User: The target is a bacterial PD-(D/E)XK endonuclease-like domain-containing protein.

Target sequence: MKRYFLFDPNSVEPFKISRSKIDLFLECPRCFYFDRRLGIKRPGFPAFSLNSAVDALLKNEFDLLRKDGQPHQLMVKYKIDAVPFVHPDLGIWRDDAHRYTGAKTLHQETNLIVDGIIDDIWIDKAGNLIMVDYKSTSTQKEISLEDQYKQGYKRQIEIYQWIFRQKGFPVSSTGYFVFANAGRARDSFDGRLEFEMSIVPHIGDDSWIAPTLFKIKDCLRVDELPEPAVDCEYCTFTTSVTKPNPWG

Starting minibinder: SNIEMAEKKVEGKVKEAKDLFGEEKGKLFADIRNIALIYFNGKEISEKDYEKLAKIFKSFNPDEKKQAFQLLFALYELWKYKKKEKARQ

Here is the predicted structure of the unmutated complex.
Amino acid sequence: MKRYFLFDPNSVEPFKISRSKIDLFLECPRCFYFDRRLGIKRPGFPAFSLNSAVDALLKNEFDLLRKDGQPHQLMVKYKIDAVPFVHPDLGIWRDDAHRYTGAKTLHQETNLIVDGIIDDIWIDKAGNLIMVDYKSTSTQKEISLEDQYKQGYKRQIEIYQWIFRQKGFPVSSTGYFVFANAGRARDSFDGRLEFEMSIVPHIGDDSWIAPTLFKIKDCLRVDELPEPAVDCEYCTFTTSVTKPNPWG
Amino acid sequence: SNIEMAEKKVEGKVKEAKDLFGEEKGKLFADIRNIALIYFNGKEISEKDYEKLAKIFKSFNPDEKKQAFQLLFALYELWKYKKKEKARQ
């Protein structure tokens, strides 16, 4: 049986909160409390192996350029004046050994350790780090971060920007998504997929993160279930089925 | 199908509860499933059935409550797929 660390309100030890759990809190505080305080998780879906292969190949491709100190041709095409960042801890931050590492920082005021497994980091001429995330898709629509279900993508970059600022690095407000979009328009498979590559910028705002960590800590330290998000389908269902008399 | 897989997951959670907590407790998990299926069919759960659920949850220790909510999450997954199937008709 795999043991998960659950929040203990009586412990003085720092408690680890991953990027994905911050997202869960924002989606529904009650589901977050179930997960982090009580060990009750939403059902998970297995990761798609093709997306993992694309991510691994992109990391290898940028690592070759990192070794040579050269920009990727895609970065040149999009006029991004930066190179892949060299750092001895990059493999830890990317969790290259698959040992549940990542980039971590302690937020002392809440005693929370915020962590995240990043994809890549570039560096500009001024020495600012640029947070980069790889996304693989298969859509006929134009790739955009606007007006869509991609608010989680934006938060992902912003949390990474925040983590690295907390670690003491100068970090650009601009992060990038490298999209690999699989084409479906070819007449035959021929044992290959062709990807259209694009880079989409995001100017991040990390000012929401510290206030959210205080709200997370307040949520975790009490014994009462928090109010669910009004649109949380999991909580709507479980409440409707279990409507036991307790509460109002 | 996704519905068949989700049905297997629900039944797996009931069987797992019997294996973990014994036959008598396992019957309580089957009762939770059966009452939840009333909600699935668009019917109101009676006050008697809600009282039964309240007694069941009150009798559970933390490990049993954890298993019960995991069963409820599996039931939500099944309901979600059945809703999707109905919407396609």
């Amino acid at each position: 049986m795999k043991r998960y660390f659950l929040f203990d309100p009586n412990s003085v030890e720092p408690f680890k909160i991953s990027r994905s759990k911050i997202d869960l809190f924002l989606e529904c505080p009650r589901c977050f409390y179930f997960d982090r305080r009580l060990g009750i998780k939403r059902p998970g879906f297995p990761a798609f192996s093709l997306n993992s292969a694309v991510d691994a190949l992109l990391k290898n491709e940028f690592d070759l350029l990192r070794k040579d100190g050269q920009p990727h041709q895609l970065m040149v095409k999009y006029k991004i004046d930066a190179v892949p960042f060299v750092h001895p801890d990059l493999g830890i931050w990317r969790d290259d050994a698959h040992r549940y590492t990542g980039a971590k920082t302690l937020h002392q005021e809440t005693n929370l350790i915020v962590d995240g497994i990043i994809d890549d980091i570039w560096i500009d001429k001024a020495g600012n780090l640029i947070m980069v995330d790889y996304k693989s898709t298969s859509t006929q629509k134009e790739i955009s971060l606007e007006d869509q279900y991609k608010q989680g993508y934006k938060r992902q970059i912003e949390i990474y920007q925040w983590i690295f600022r907390q670690k003491g690095f100068p970090v650009s407000s601009t992060g990038y998504f490298v999209f690999a979009n699989a084409g479906r328009a070819r007449d035959s498979f021929d044992g290959r997929l062709e990807f259209e590559m694009s880079i989409v910028p995001h100017i991040g705002d990390d000012s929401w993160i510290a206030p959210t960590l205080f709200k997370i800590k307040d949520c975790l330290r009490v014994d009462e279930l928090p109010e669910p998000a009004v649109d949380c389908e999991y909580c709507t269902f479980t409440t409707s089925v279990t409507k036991p008399n307790p509460w109002g | 199908s996704n519905i068949e897989m989700a049905e297997k997951k629900v039944e797996g959670k009931v069987k797992e509860a019997k294996d973990l907590f014994g036959e008598e407790k396992g019957k309580l998990f089957a009762d939770i499933r059966n009452i939840a299926l009333i909600y699935f069919n668009g019917k109101e759960i009676s006050e008697k059935d809600y009282e039964k659920l309240a007694k069941i949850f009150k009798s559970f220790n933390p490990d049993e409550k954890k298993q019960a909510f995991q069963l409820l999450f599996a039931l939500y997954e099944l309901w979600k797929y059945k809703k999707k199937e109905k919407a396609r008709q």

Advisor: All structures and outcomes here are computed predictions, not measurements.

User: What does F73S do in the first round?

Advisor: F73S is predicted to strengthen binding and becomes the reference, the design on which further replacements are made. In binder helix 4, Phe73 lies against a broad target patch including Phe34, Ile40, Pro43, Tyr234 and Thr238. Serine gives up most of it, but keeps Pro43 and hydrogen bonds to Tyr234, suggesting that a small polar group fits better. Elsewhere, binder Lys65 gains contact with target Trp247 and binder Glu47 forms a salt bridge with target Lys243, while binder Tyr39 loses its hydrogen bond to target Ser240.

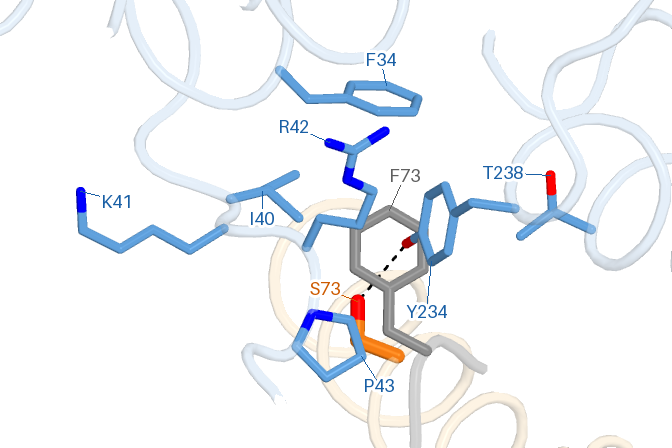
F73S, with the old side chain gray, the new one orange, and target residues including Phe34, Pro43 and Tyr234 blue. Throughout, dashed lines are the polar contacts of just the one model drawn; the text counts only contacts that most of the models share.

User: What about Y81L?

Advisor: Predicted binding is essentially unchanged, so the reference keeps Tyr81. This helix 4 residue only grazes target Phe45, and leucine makes no consistent contact, so there is probably little to lose.

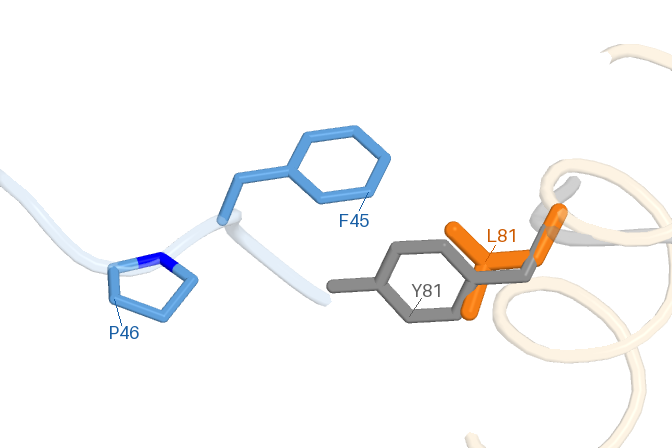
Y81L with target Phe45 and Pro46.

User: How does Y50M fare?

Advisor: It underperforms in silico and is dropped. Tyr50, in binder helix 3, hydrogen bonds to the backbone of target Ser240 and rests against Thr242 and Lys243. Methionine retains only Lys243, and binder Tyr39 and Ile45 lose contact with target Val241, though binder Leu53 and Leu72 gain it. The missing hydroxyl is a plausible cause.

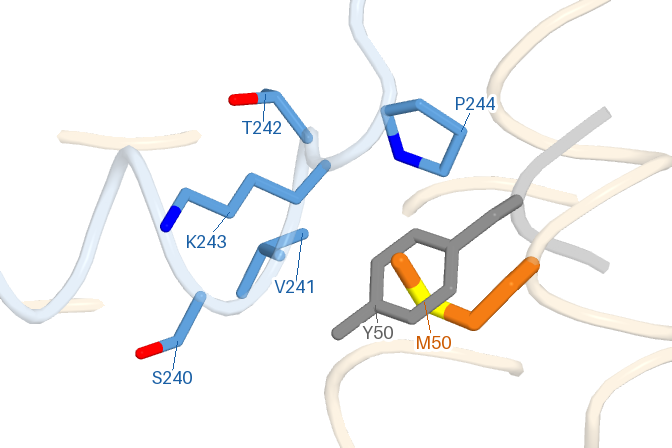
Y50M with target residues Ser240 through Pro244.

User: And Y76V?

Advisor: Predicted binding is much weaker, and Tyr76 stays. From binder helix 4, the tyrosine meets target Pro43, Glu233, Tyr234 and Phe237 and hydrogen bonds to Glu233. With valine, the binder cannot be placed reliably. A short, branched side chain probably cannot span this patch.

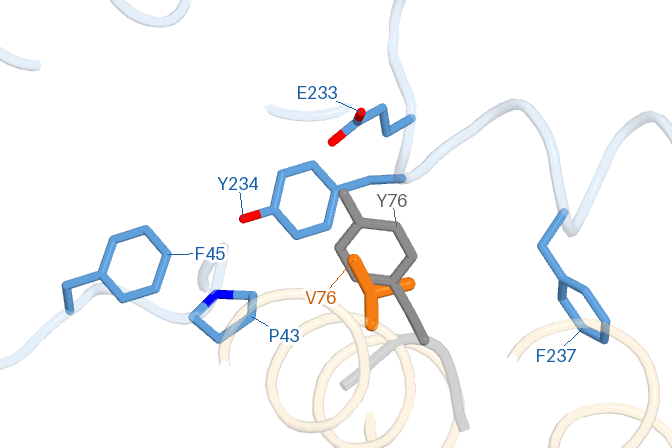
Y76V with target Pro43, Glu233, Tyr234 and Phe237.

User: What happens with Y76M?

Advisor: Y76M is predicted to be severely damaging and is discarded. No well-defined complex emerges. Methionine is longer than valine, but it lacks tyrosine's flat ring and hydroxyl, so flexible hydrophobic reach appears insufficient.

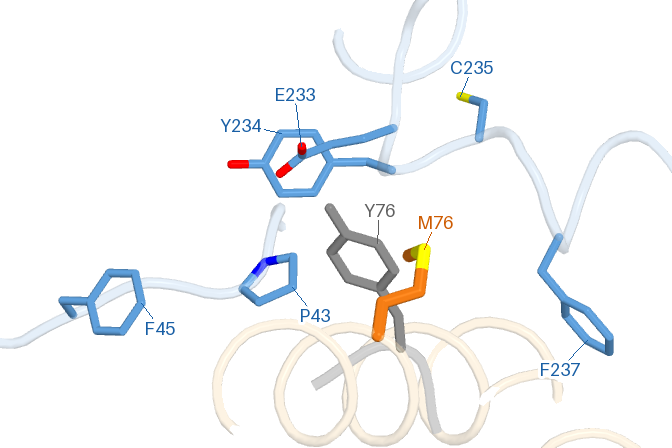
Y76M with target Pro43, Glu233, Tyr234 and Phe237.

User: What is the effect of P62K?

Advisor: Predicted binding is improved, and P62K joins F73S in the reference. Pro62, in binder helix 4, has no consistent target contact, and lysine only brushes target Trp247. The contacts do not explain the gain, especially as binder Glu47 loses its salt bridge and binder Lys65 its hydrogen bond to the target's Trp247 backbone. Removing proline's backbone constraint may let the helix settle differently.

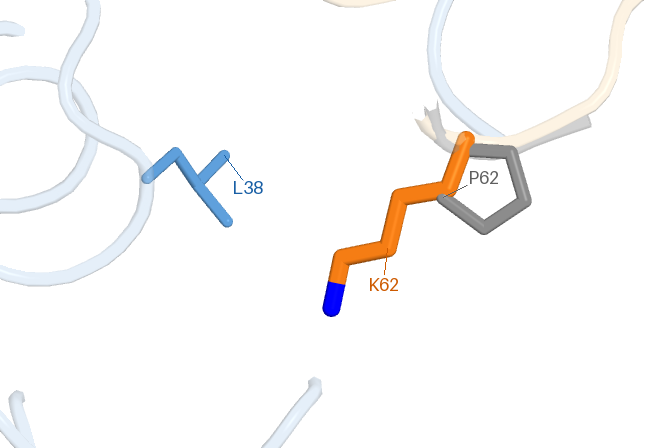
P62K with target Leu38.

User: How does K65A compare with that reference?

Advisor: It is predicted to weaken binding greatly, so Lys65 remains. This helix 4 lysine lies along target Trp247, and with alanine the binder's position becomes uncertain. Lysine's long hydrocarbon stem can cover an aromatic ring, which a lone methyl group probably cannot reach.

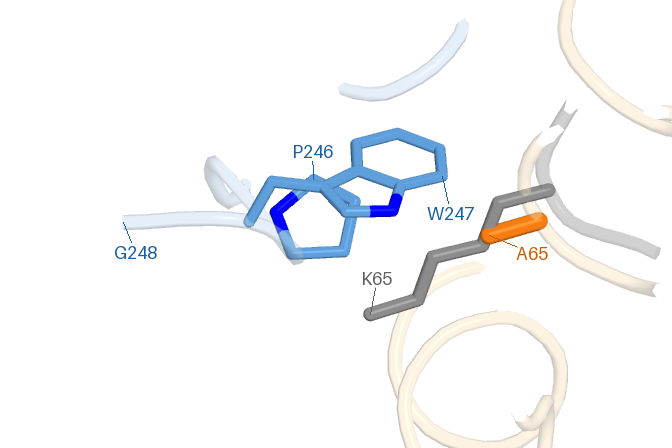
K65A with target Pro246, Trp247 and Gly248.

User: What does Y76L give?

Advisor: Predicted binding is sharply reduced, and the reference stands. Where binder Tyr76 engages target Pro43, Glu233, Tyr234 and Phe237, leucine yields no dependable bound arrangement. Together with valine and methionine, it suggests that aliphatic side chains cannot stand in for this ring.

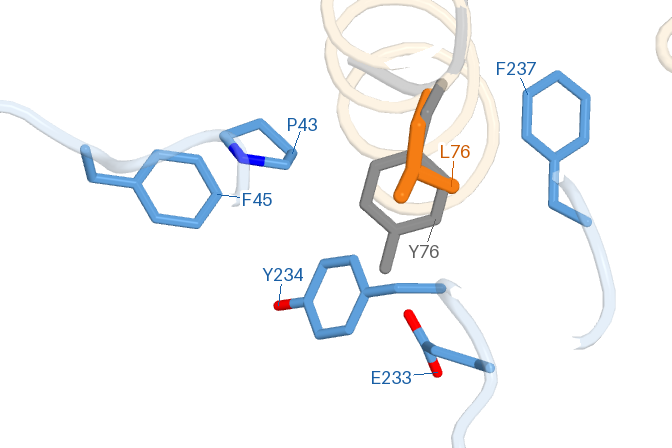
Y76L with target Pro43, Glu233, Tyr234 and Phe237.

User: And F57L?

Advisor: F57L underperforms badly in silico and is not kept. Phe57, in binder helix 3, sits against Thr242 and Pro246 in a target loop, whereas the leucine variant has no clear docking position. Aromatic faces stack well on proline rings, which may be why a smaller hydrophobic residue falls short.

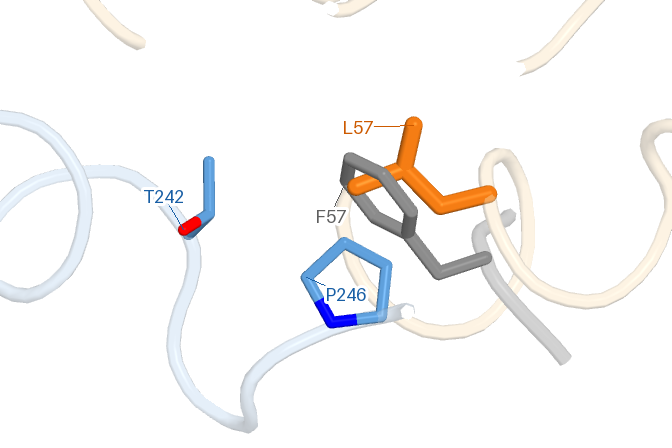
F57L with target Thr242 and Pro246.

User: What comes of W79R?

Advisor: It is predicted to be highly damaging, so the reference retains Trp79. This helix 4 tryptophan covers target Glu233 and Phe237. Arginine could in principle pair with the glutamate, but the prediction settles on no trustworthy complex. The broad ring surface seems more useful here than a complementary charge.

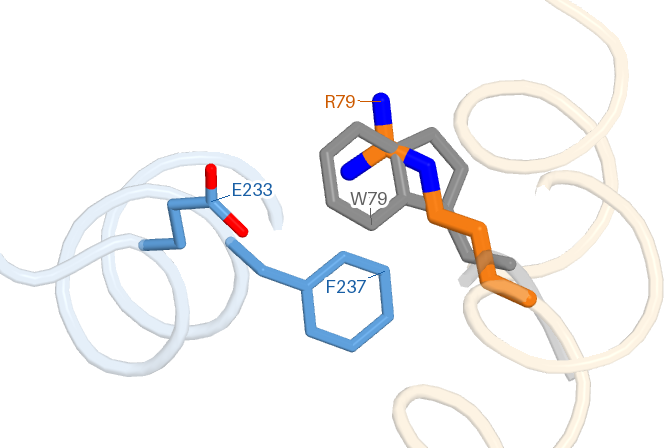
W79R with target Glu233 and Phe237.

User: How about Y50Q?

Advisor: Predicted binding is weaker, and Tyr50 stays. Glutamine only skims target Lys243, losing tyrosine's contact with Thr242 and its hydrogen bond to the Ser240 backbone. Binder Tyr39 again loses target Val241. Since neither methionine nor glutamine matches tyrosine, the site probably favors a rigid ring that holds a hydrogen bond donor at the required distance.

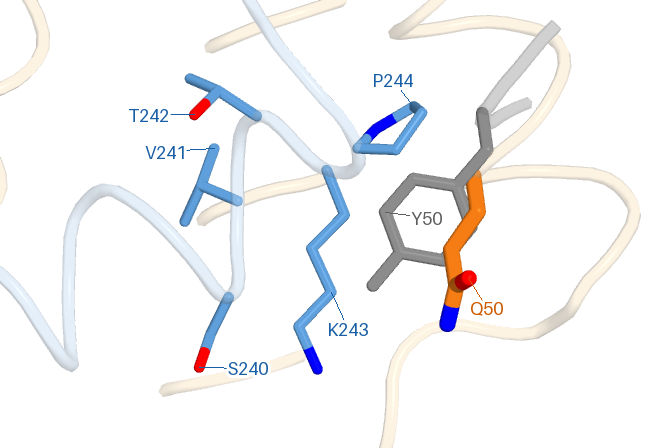
Y50Q with target residues Ser240 through Pro244.

User: What does Q70T change?

Advisor: Q70T is predicted to be tolerated, with no advantage to carry forward. Gln70, in binder helix 4, lightly touches target Gly39, and threonine is just as marginal against target Ile40. Trading one glancing contact for another appears to matter little.

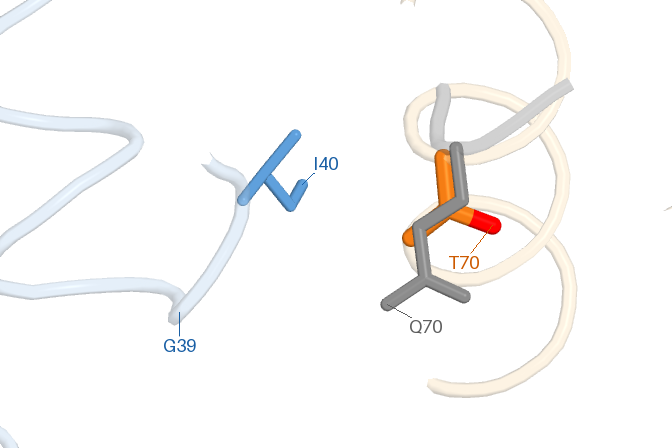
Q70T with target Gly39 and Ile40.

User: How does Y76F turn out?

Advisor: Predicted binding is reduced, though less than with the aliphatic replacements, and Tyr76 is retained. Phenylalanine still contacts target Pro43, Glu233, Tyr234 and Phe237, but cannot hydrogen bond to Glu233. The series suggests that the ring seats the binder and the hydroxyl adds a further contribution.

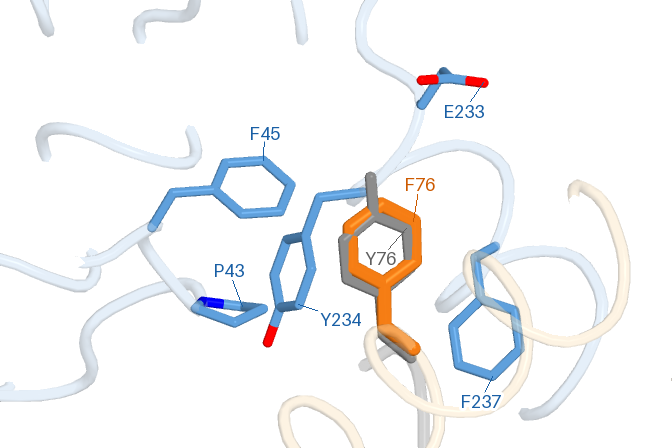
Y76F with target Pro43, Glu233, Tyr234 and Phe237.

User: And K66I?

Advisor: K66I is predicted to strengthen binding greatly, making the reference P62K/K66I/F73S. Lys66, in binder helix 4, contacts target Ile40, while isoleucine meets both Leu38 and Ile40. A branched hydrocarbon probably suits these nonpolar neighbors better than a charged side chain does.

Other shifts may contribute. Binder Lys65 and Gln70 gain hydrogen bonds to the target backbone at Pro246 and Gly39, respectively, and binder Phe69 reaches target Thr238. Some contacts disappear, including that of binder Ser73 with target Pro43.

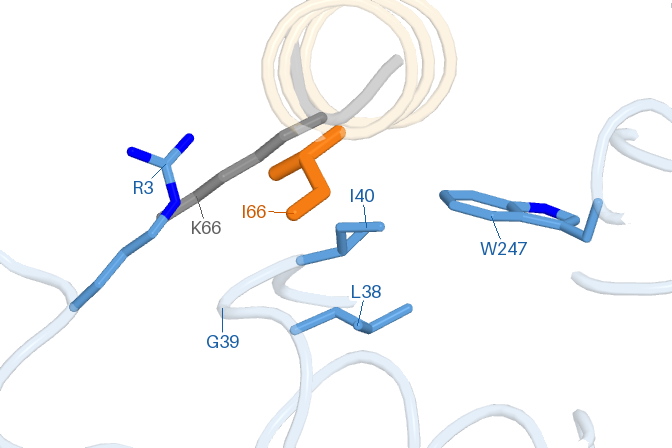
K66I with target Arg3, Leu38, Gly39, Ile40 and Trp247.

User: What does K84M do?

Advisor: It leaves predicted binding about the same and is not adopted. Lys84, in binder helix 4, has no lasting target contact, and methionine just reaches target Phe45. The position seems too peripheral for added hydrophobicity to help.

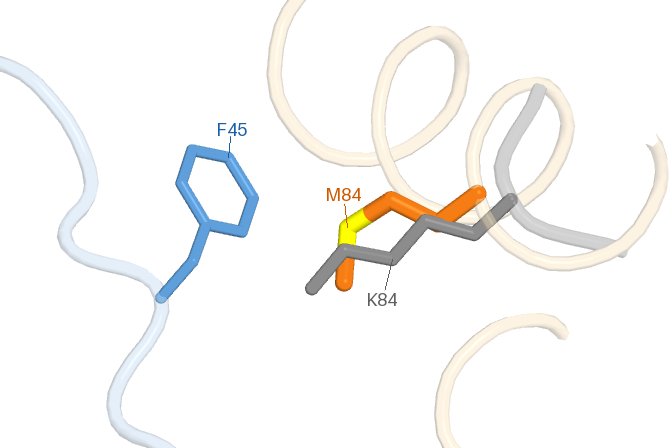
K84M with target Phe45.

User: What about Q70K?

Advisor: This replacement is predicted to be tolerated, and the reference stays as it is. Binder Gln70 now hydrogen bonds to the backbone of target Gly39, whereas lysine only grazes Gly39 and Ile40. Binder Ala36 also loses target Val241. The hydrogen bond apparently contributes little, perhaps because water can replace it.

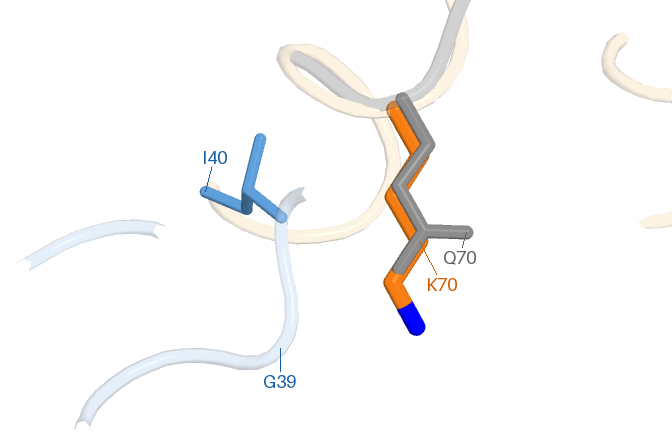
Q70K with target Gly39 and Ile40.

User: How does S73L fare?

Advisor: Predicted binding is much weaker, so Ser73 is kept. In the reference, this serine hydrogen bonds to target Tyr234 and the backbone of target Lys41. Leucine touches Tyr234 but makes neither bond, and binder Tyr39 loses target Phe237 and Ser240, although some other contacts appear. With phenylalanine and leucine both ranking below serine, the site likely prefers a small hydrogen bonding group to hydrophobic bulk.

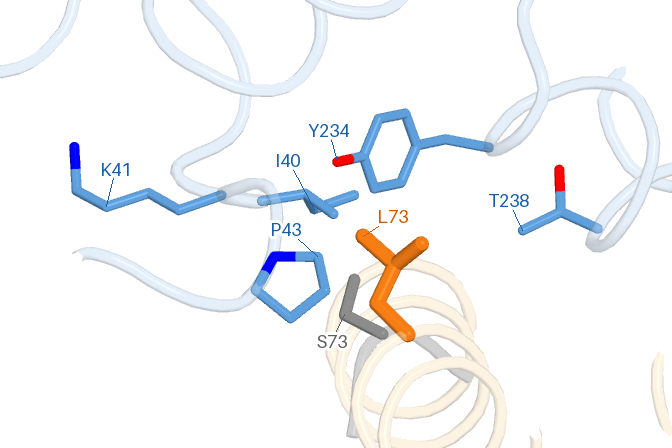
S73L with target Ile40, Lys41, Pro43, Tyr234 and Thr238.

User: Which design is best overall, and what does this target want from a binder?

Advisor: The best is P62K/K66I/F73S, which far outperforms the starting design in silico and has a confidently predicted interface.

Its sequence: SNIEMAEKKVEGKVKEAKDLFGEEKGKLFADIRNIALIYFNGKEISEKDYEKLAKIFKSFNKDEKIQAFQLLSALYELWKYKKKEKARQ

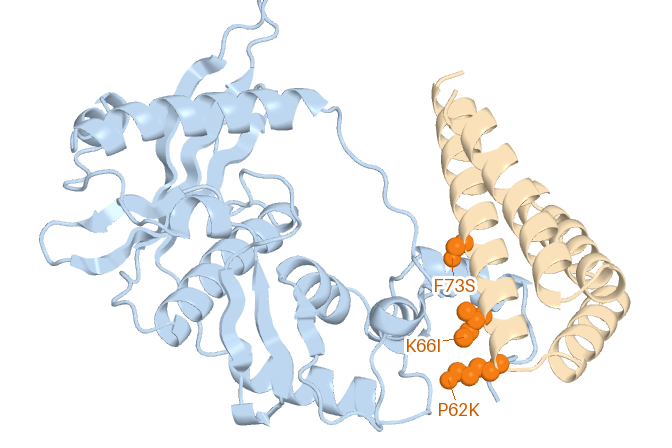
The whole complex, with the target pale blue, the binder pale orange and the P62K/K66I/F73S side chains as orange spheres.

The predictions favor an interface carried mainly by binder helix 4, supported by helix 3. Aromatic residues are central: Tyr76 and Trp79 against target Glu233 and Phe237, Phe57 against target Thr242 and Pro246, and Tyr50 reaching the backbone of target Ser240. Both tyrosines also supply hydrogen bonds.

They also favor a hydrophobic isoleucine at binder position 66 beside target Leu38 and Ile40, a long lysine at 65 along target Trp247, and a small polar serine at 73 bonding to target Lys41 and Tyr234. Lysine is preferred to proline at binder position 62, for unclear reasons. Binder Tyr39 and Phe69 make broad modelled contacts, but no round tests them.

Binder positions 70, 81 and 84 accept the replacements tried without predicted gain. The predictions argue against replacing the rings at binder positions 50, 57, 76 and 79 with nonaromatic side chains, removing the Tyr76 hydroxyl, trimming Lys65 to alanine, or putting hydrophobic bulk at position 73.